Biochemist: The target is the ribosomal silencing factor RsfS from Candidatus Amoebophilus: MPQVKRKNETKVDLVTAIVEGMQDKKAQDISVLNLKKIGSAVASYFILCTGQASTQIEAIAEGIMEAAYEKSGQRPWRKEGFANREWILLDYVDIVVHIFHRDKRDLYGLDMLWGDAEITHF

The starting nanobody, numbered sequentially along its chain: QVQLQESGGGLVQPGGSLRLSCAASGSVSSIIFTGWYRQPPGKQREWVATIFYNDVILYADSVKGRFAISRDNAKNTVYLQMNDLKPEDTAVYYCNANSLEESSWGQGTQVTVSS

Predicted starting complex, target first:
């Protein structure tokens, strides 16, 4: 019998696929920020990682998109940052992925901003 | 390019309220998040609150429950409603807008909480 997945289970599958795509491309400082307790109605997760060079950041983004599509058939509804490859954003609506160059991760201080978010490091 | 103009600072008594405004112009559709920071006298600048393009909102622990950040997309303006103000809220308040290309700062607006 075909399995009917709940919306929450599909979301967790996508989180896992994104993290695996990051790991396959040797991304560093992988963090999953669970935003459900903060009361945001739009996004449930932010997923952050860091690359050392512009070419790696692009490869990480493409690895994420490939893994996400293979796992769940999902493509980002919005993707940006490929011109400079210093900060790439992939928006899957419930999940927003941020891929930073090392130099930009510290500049924006995003790890310090997440206050009440539940954080899992990989 | 994004330009930011802050307003709404002033002198207020403890327990009072102020609303700060951060009006953005230029490439406003590229903004990913806008935040409020403050620099108390003689101290380092500290984060206060952030609002993302998708309405995710985050607050520093020290202001949670007292401050509310919001956005009016028609006016390209981000607000910080500050309620139950305390002397330790005295600072220059800065807004900061971040796109994938650049980070932009306003000039700051002074908030003084004093009897």
């Amino acid at each position: 019998m075909p399995q009917v997945k709940r919306k929450n289970e599909t979301k967790v599958d996508l989180v896992t696929a994104i993290v695996e795509g990051m790991q396959d491309k040797k991304a560093q400082d992988i963090s999953v920020l669970n935003l459900k307790k903060i009361g945001s109605a739009v996004a449930s997760y932010f997923i952050l990682c860091t690359g050392q060079a512009s070419t790696q950041i692009e490869a990480i983004a493409e690895g994420i998109m490939e893994a996400a599509y293979e796992k769940s058939g999902q493509r980002p509804w919005r993707k940006e940052g490929f011109a400079n490859r210093e900060w790439i954003l992939l928006d899957y609506v419930d999940i927003v992925v941020h891929i930073f160059h090392r130099d930009k991760r510290d500049l924006y201080g995003l790890d310090m901003l997440w206050g009440d978010a539940e954080i899992t490091h990989f | 390019q994004v330009q930011l103009q802050e307003s709404g600072g002033g002198l207020v008594q403890p327990g009072g309220s102020l609303r700060l405004s951060c009006a953005a112009s230029g490439s406003v559709s590229s903004i990913i998040f806008t935040g409020w920071y403050r620099q108390p006298p003689g101290k380092q600048r500290e984060w206060v609150a952030t609002i993302f393009y998708n309405d995710v909102i985050l607050y520093a622990d020290s202001v949670k429950g007292r401050f509310a950040i919001s956005r009016d997309n028609a006016k390209n303006t981000v607000y910080l409603q500050m309620n139950d103000l305390k002397p330790e809220d005295t600072a220059v308040y800065y807004c900061n807008a971040n796109s994938l290309e650049e980070s932009s700062w306003g000039q700051g607006t002074q908030v003084t909480v004093s009897s």

Structural biologist: All the structures and outcomes here are computed predictions, untested by experiment.

Biochemist: What happens with Y53K+V56F, in the binder's CDR2?

Structural biologist: It ranks far lower, with no reliable pose. In the starting design, Tyr53 rests against target Arg78 and Leu89 and hydrogen-bonds to Asp91, while Val56 meets target Leu35 and Phe46. Either swap could be responsible.

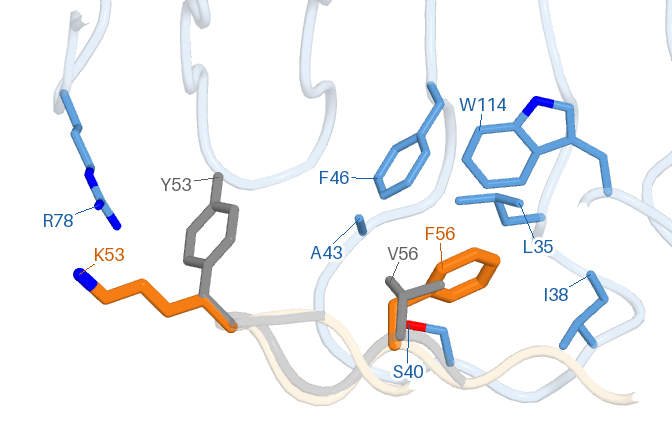
Y53K+V56F overlaid on the earlier pose near target Leu35, Phe46 and Arg78, with old side chains gray, new ones orange and target residues blue. Here and below, any dashes link polar atoms that lie close in one sampled model; the text goes by what most predictions agree on, which may be fewer bonds.

Biochemist: And Y53R+V56R?

Structural biologist: Far worse too, and again the binder cannot be placed with confidence. Positive charges may be unwelcome beside target Arg78 and the greasy Leu35 and Phe46.

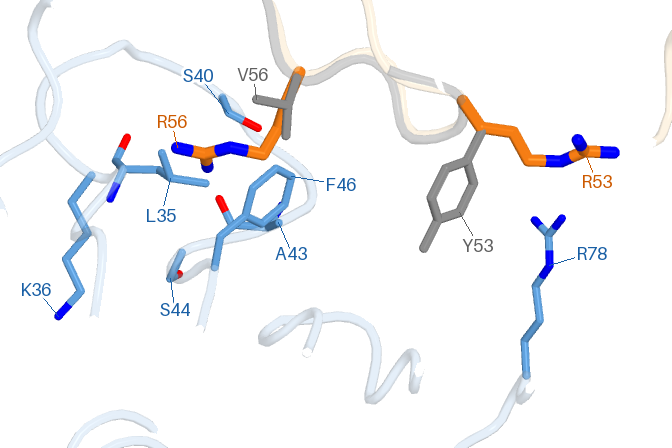
Y53R+V56R overlaid on the earlier pose near target Leu35, Phe46 and Arg78.

Biochemist: What about F52L, also in CDR2?

Structural biologist: That ranks much lower and yields no dependable pose. Binder Phe52 lies against target Phe46 and Trp114. Leucine is hydrophobic too, so the loss suggests that the flat ring itself matters.

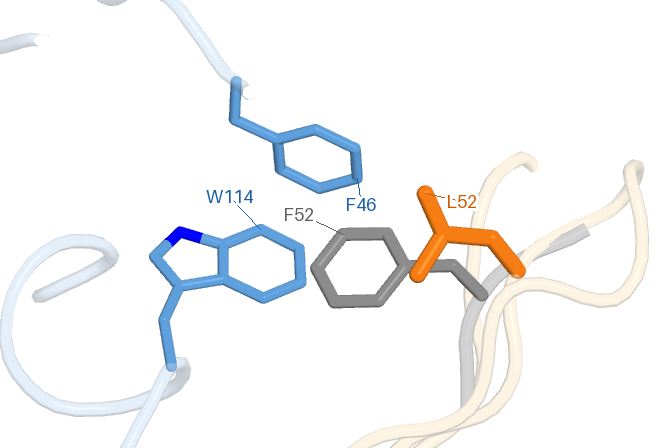
F52L beside target Phe46 and Trp114.

Biochemist: How does N98V fare, in CDR3?

Structural biologist: It ranks better and becomes the working design. Binder Asn98 sits against target Tyr108, whereas valine leans on target Trp87. A small nonpolar side chain probably suits this aromatic patch better than an amide.

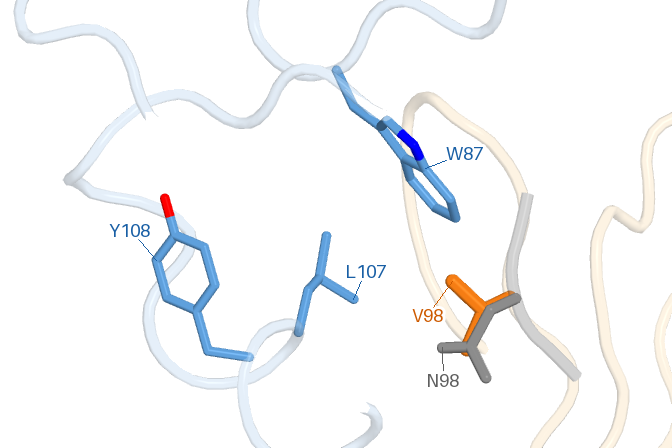
N98V near target Trp87, Leu107 and Tyr108.

Biochemist: Then N54S+V98L?

Structural biologist: The variant ranks far worse, without a trustworthy pose. In the working design, CDR2's Asn54 only grazes target Val42, Ala43, Phe46 and Val96. Leucine may fit less well than valine against target Trp87, but I can't rule out the serine.

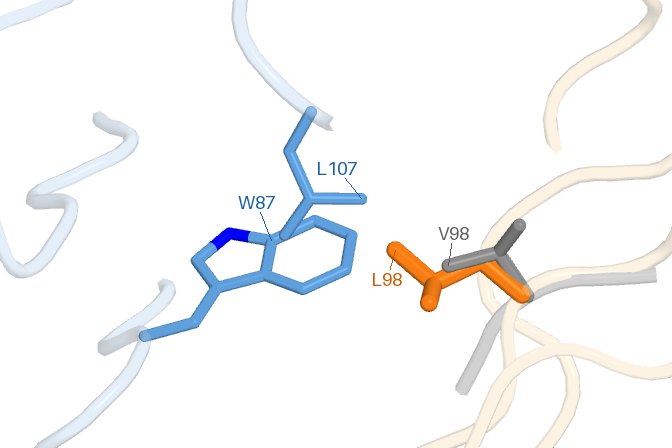
V98L overlaid on the earlier pose near target Trp87 and Leu107.

Biochemist: What does Y53R do alone?

Structural biologist: It ranks lower. The arginine forms a salt bridge with target Glu80, and binder Phe52 picks up target Leu110. But tyrosine's packing and its hydrogen bond to target Asp91 disappear, and the new charge sits near target Arg78. The salt bridge apparently cannot make up for that.

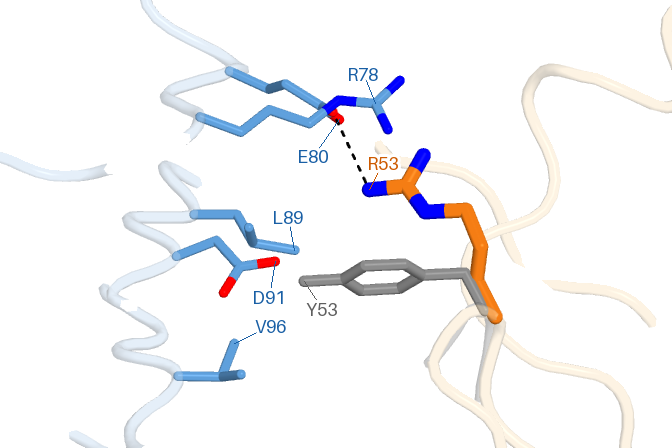
Y53R among target Arg78, Glu80, Leu89 and Asp91.

Biochemist: And L100N, in CDR3?

Structural biologist: That ranks worse. Binder Leu100 presses on target Glu80 and Trp87. Asparagine trades Glu80 for Gly81, stays on Trp87 and hydrogen-bonds to its backbone. Nonpolar cover for the tryptophan seems more valuable than that bond.

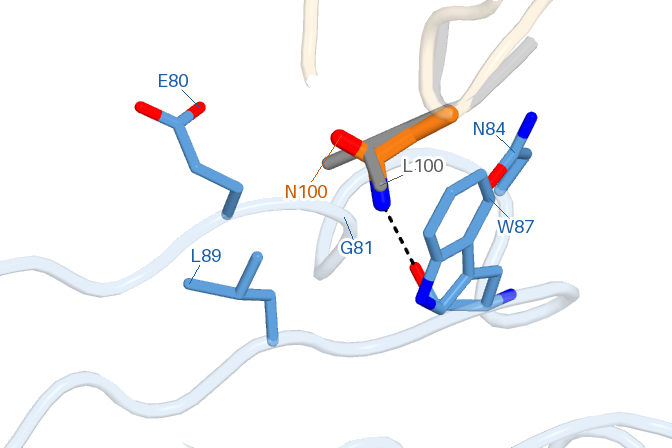
L100N near target Glu80, Gly81 and Trp87.

Biochemist: How about Y53N?

Structural biologist: It ranks far lower, and no convincing pose emerges. Asparagine can form hydrogen bonds, but it probably lacks both the reach to target Asp91 and the surface to cover Arg78 and Leu89.

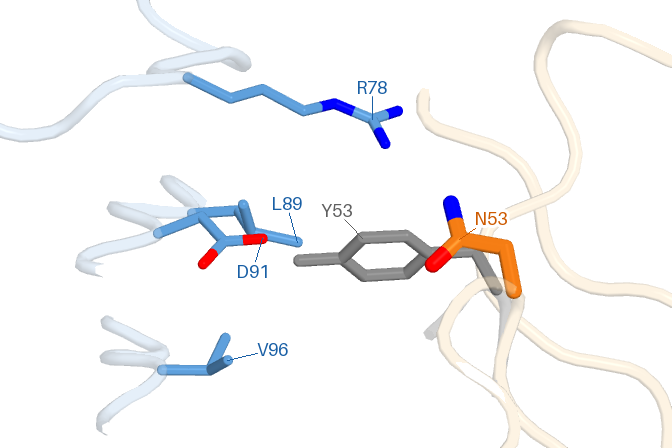
Y53N overlaid on the earlier pose near target Arg78, Leu89 and Asp91.

Biochemist: What comes of S99T+E101D, in CDR3?

Structural biologist: It ranks about the same, so the working design stays. Serine and threonine alike just brush target Trp87. Binder Glu101 skims target Asn84 and Lys104, while the shorter aspartate hydrogen-bonds to Asn84. That bond may be too peripheral to matter.

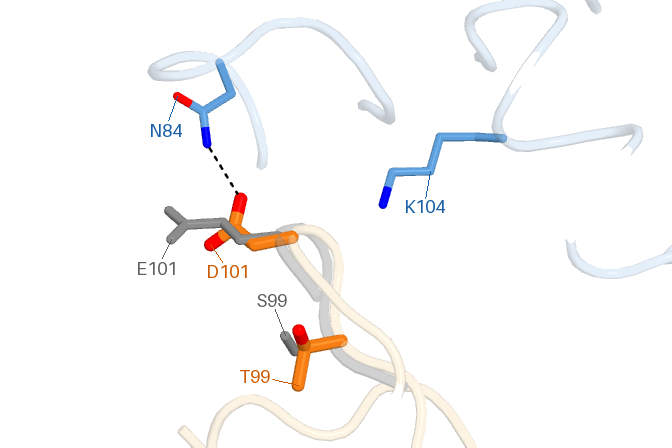
S99T+E101D near target Asn84 and Lys104.

Biochemist: And F33L+S99W, across CDR1 and CDR3?

Structural biologist: This pair ranks much worse. Binder Phe33 nestles against target Trp87 and Leu110, but leucine keeps only a faint touch on Leu110. Despite its size, the new Trp99 hardly meets target Trp87 and Tyr108. Losing the ring at 33 is a plausible cause, though the swaps aren't separated.

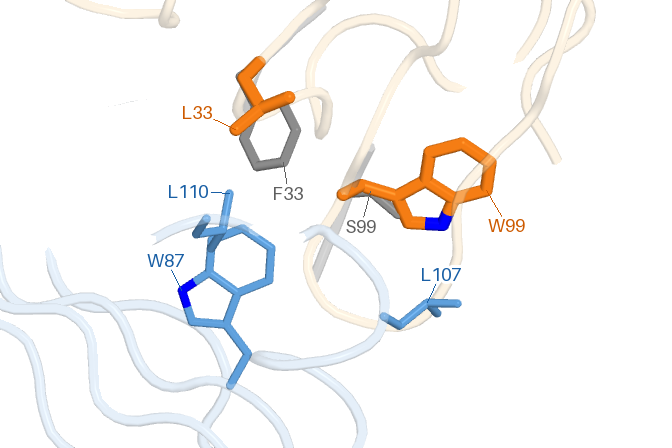
F33L+S99W near target Trp87, Leu107 and Leu110.

Biochemist: What about F33W+I57T?

Structural biologist: It ranks level with the working design and isn't kept. Binder Trp33 retains target Trp87 and exchanges Leu110 for Tyr108 and Met112. Position 57, in CDR2, only grazes target Ile38 either way. Binder Phe52 gains target Met112, while framework Trp47 loses target Leu113. A larger ring at 33 appears tolerable.

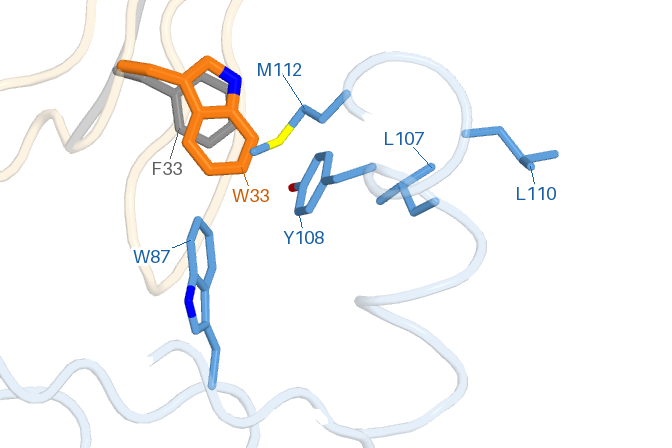
F33W among target Trp87, Tyr108, Leu110 and Met112.

Biochemist: How does V56F do by itself?

Structural biologist: It ranks lower. Phenylalanine keeps valine's contacts with target Leu35, Ala41 and Phe46 and adds Ile38 and Leu113, while binder Phe52 gains target Leu110. Those contacts don't explain the drop, but they show that touching more of the target is no guarantee.

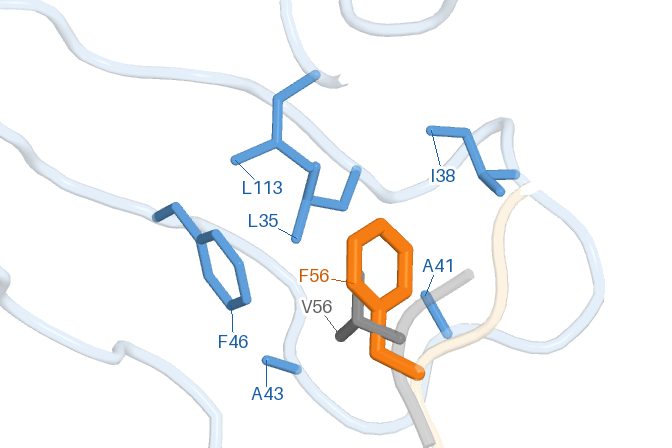
V56F among target Leu35, Ile38, Ala41, Phe46 and Leu113.

Biochemist: And F52Y+V56Y?

Structural biologist: That ranks worse. Both tyrosines keep their predecessors' partners: target Phe46 for position 52, and Leu35, Ala41 and Phe46 for 56. Binder Leu100 also gains target Leu89. The contacts offer no clear reason, though bulk at 56 or hydroxyls on a greasy surface could contribute.

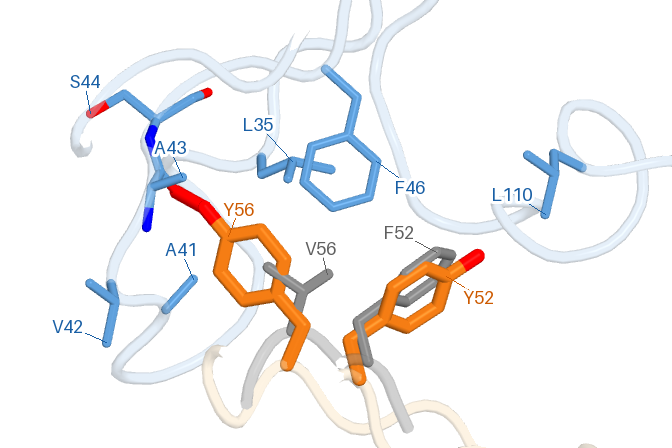
F52Y+V56Y near target Leu35, Ala41 and Phe46.

Biochemist: What happens with T50F+F52M, in CDR2?

Structural biologist: It ranks far lower. Binder Thr50 has no lasting contact, whereas phenylalanine reaches target Leu113 and Trp114. Met52 keeps target Phe46 and adds Trp114. Elsewhere, binder Phe33 shifts from target Leu110 to Tyr108, Val56 shifts from target Leu35 to Trp114, and Leu100 gains target Gly81. Crowding at 50 or the missing ring at 52 may unsettle the fit.

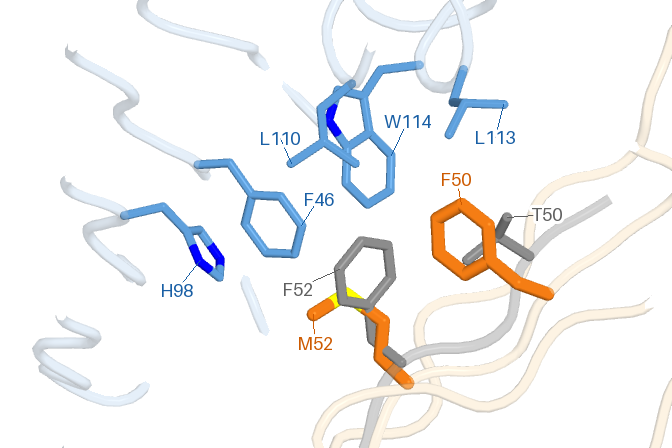
T50F+F52M near target Phe46, Leu113 and Trp114.

Biochemist: And Y53R+E101D?

Structural biologist: The combination ranks worse. Binder Asp101 again hydrogen-bonds to target Asn84, and Arg53 again pairs with target Glu80, close to Arg78's like charge. Since Y53R also ranks lower alone, giving up tyrosine's packing and hydrogen bond is the likely cause.

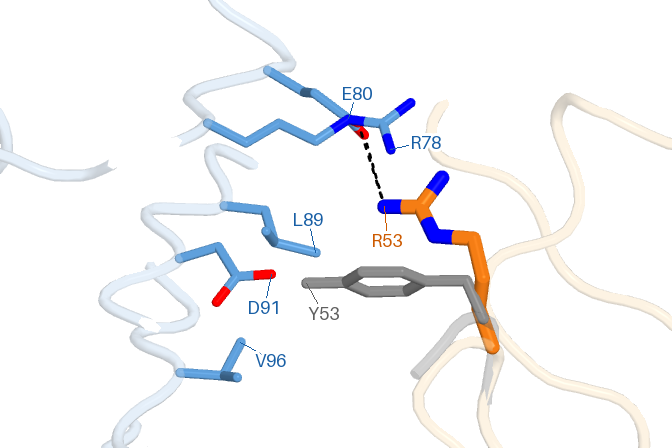
Y53R beside target Arg78, Glu80 and Asp91.

Biochemist: How about L58V+L100I, in CDR2 and CDR3?

Structural biologist: It ranks higher and is now the working design. Binder Leu58 only skims target Leu35, Ile38 and Leu113, while valine settles onto Leu113. Ile100 preserves leucine's contacts with target Glu80 and Trp87, and binder Phe33 gains target Tyr108. These less flexible, beta-branched side chains may fit more snugly, but neither can take the credit alone.

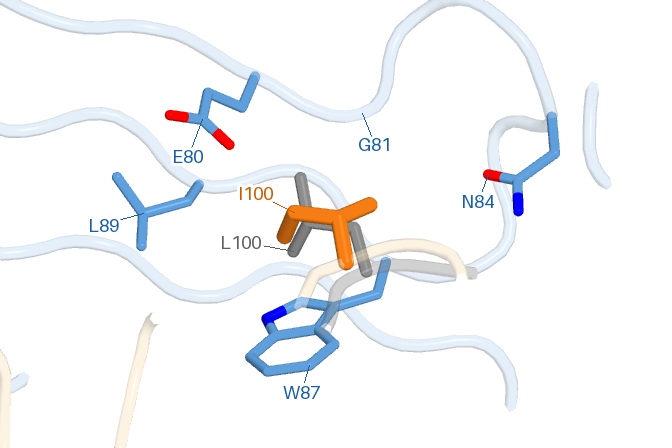
L100I near target Glu80, Trp87 and Leu89.

Biochemist: What does F52L do on this background?

Structural biologist: It ranks far worse again. Binder Phe52 now sits on target Phe46 and Leu113; leucine keeps Phe46 but exchanges Leu113 for Trp114. Neighboring Tyr53 also loses its packing against target Arg78, so the ring at 52 may help position the loop.

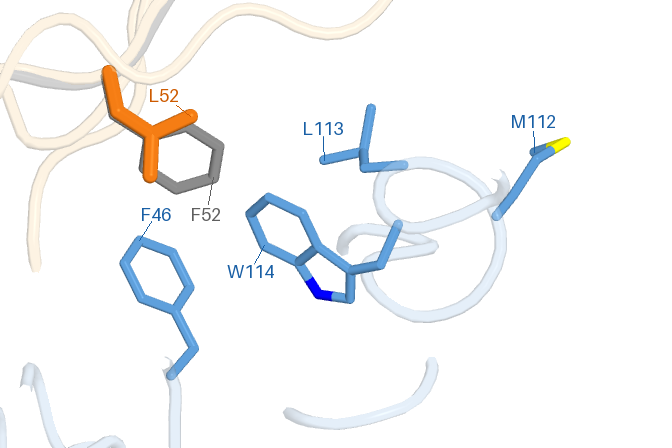
F52L near target Phe46, Leu113 and Trp114.

Biochemist: Which design is best overall?

Structural biologist: The one carrying L58V+N98V+L100I. It ranks better than the start, and its predicted interface is moderately confident.

Its sequence is: QVQLQESGGGLVQPGGSLRLSCAASGSVSSIIFTGWYRQPPGKQREWVATIFYNDVIVYADSVKGRFAISRDNAKNTVYLQMNDLKPEDTAVYYCNAVSIEESSWGQGTQVTVSS

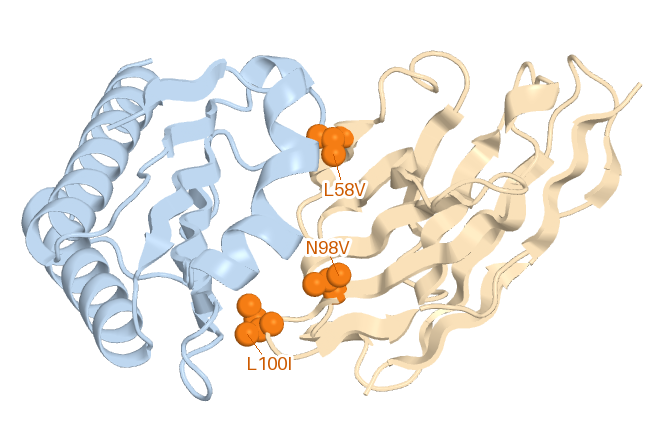
The final complex, with the target pale blue, the binder pale orange and the side chains that differ from the start as orange spheres.

Biochemist: So what does this target want from a binder?

Structural biologist: The predictions favor two largely nonpolar patches. One gathers binder Ile32, Phe33, Val98 and Ile100 around target Trp87, with Leu89 and Tyr108 alongside. It seems to want an aromatic ring at 33 and compact hydrophobic side chains at 98 and 100. The other sets binder Phe52, Val56 and Val58 against target Ala41, Phe46 and Leu113, favoring phenylalanine at 52 with small nonpolar neighbors.

Binder Tyr53 supplies both packing on target Arg78 and Leu89 and a hydrogen bond to Asp91. Framework Lys64 forms a salt bridge with target Asp116, though no variant tests its value.

The predictions argue against replacing the rings at 52 and 53, putting positive charge at 53, enlarging 56 or placing an amide at 100. A new hydrogen bond or salt bridge seems a poor trade for packing that already fits.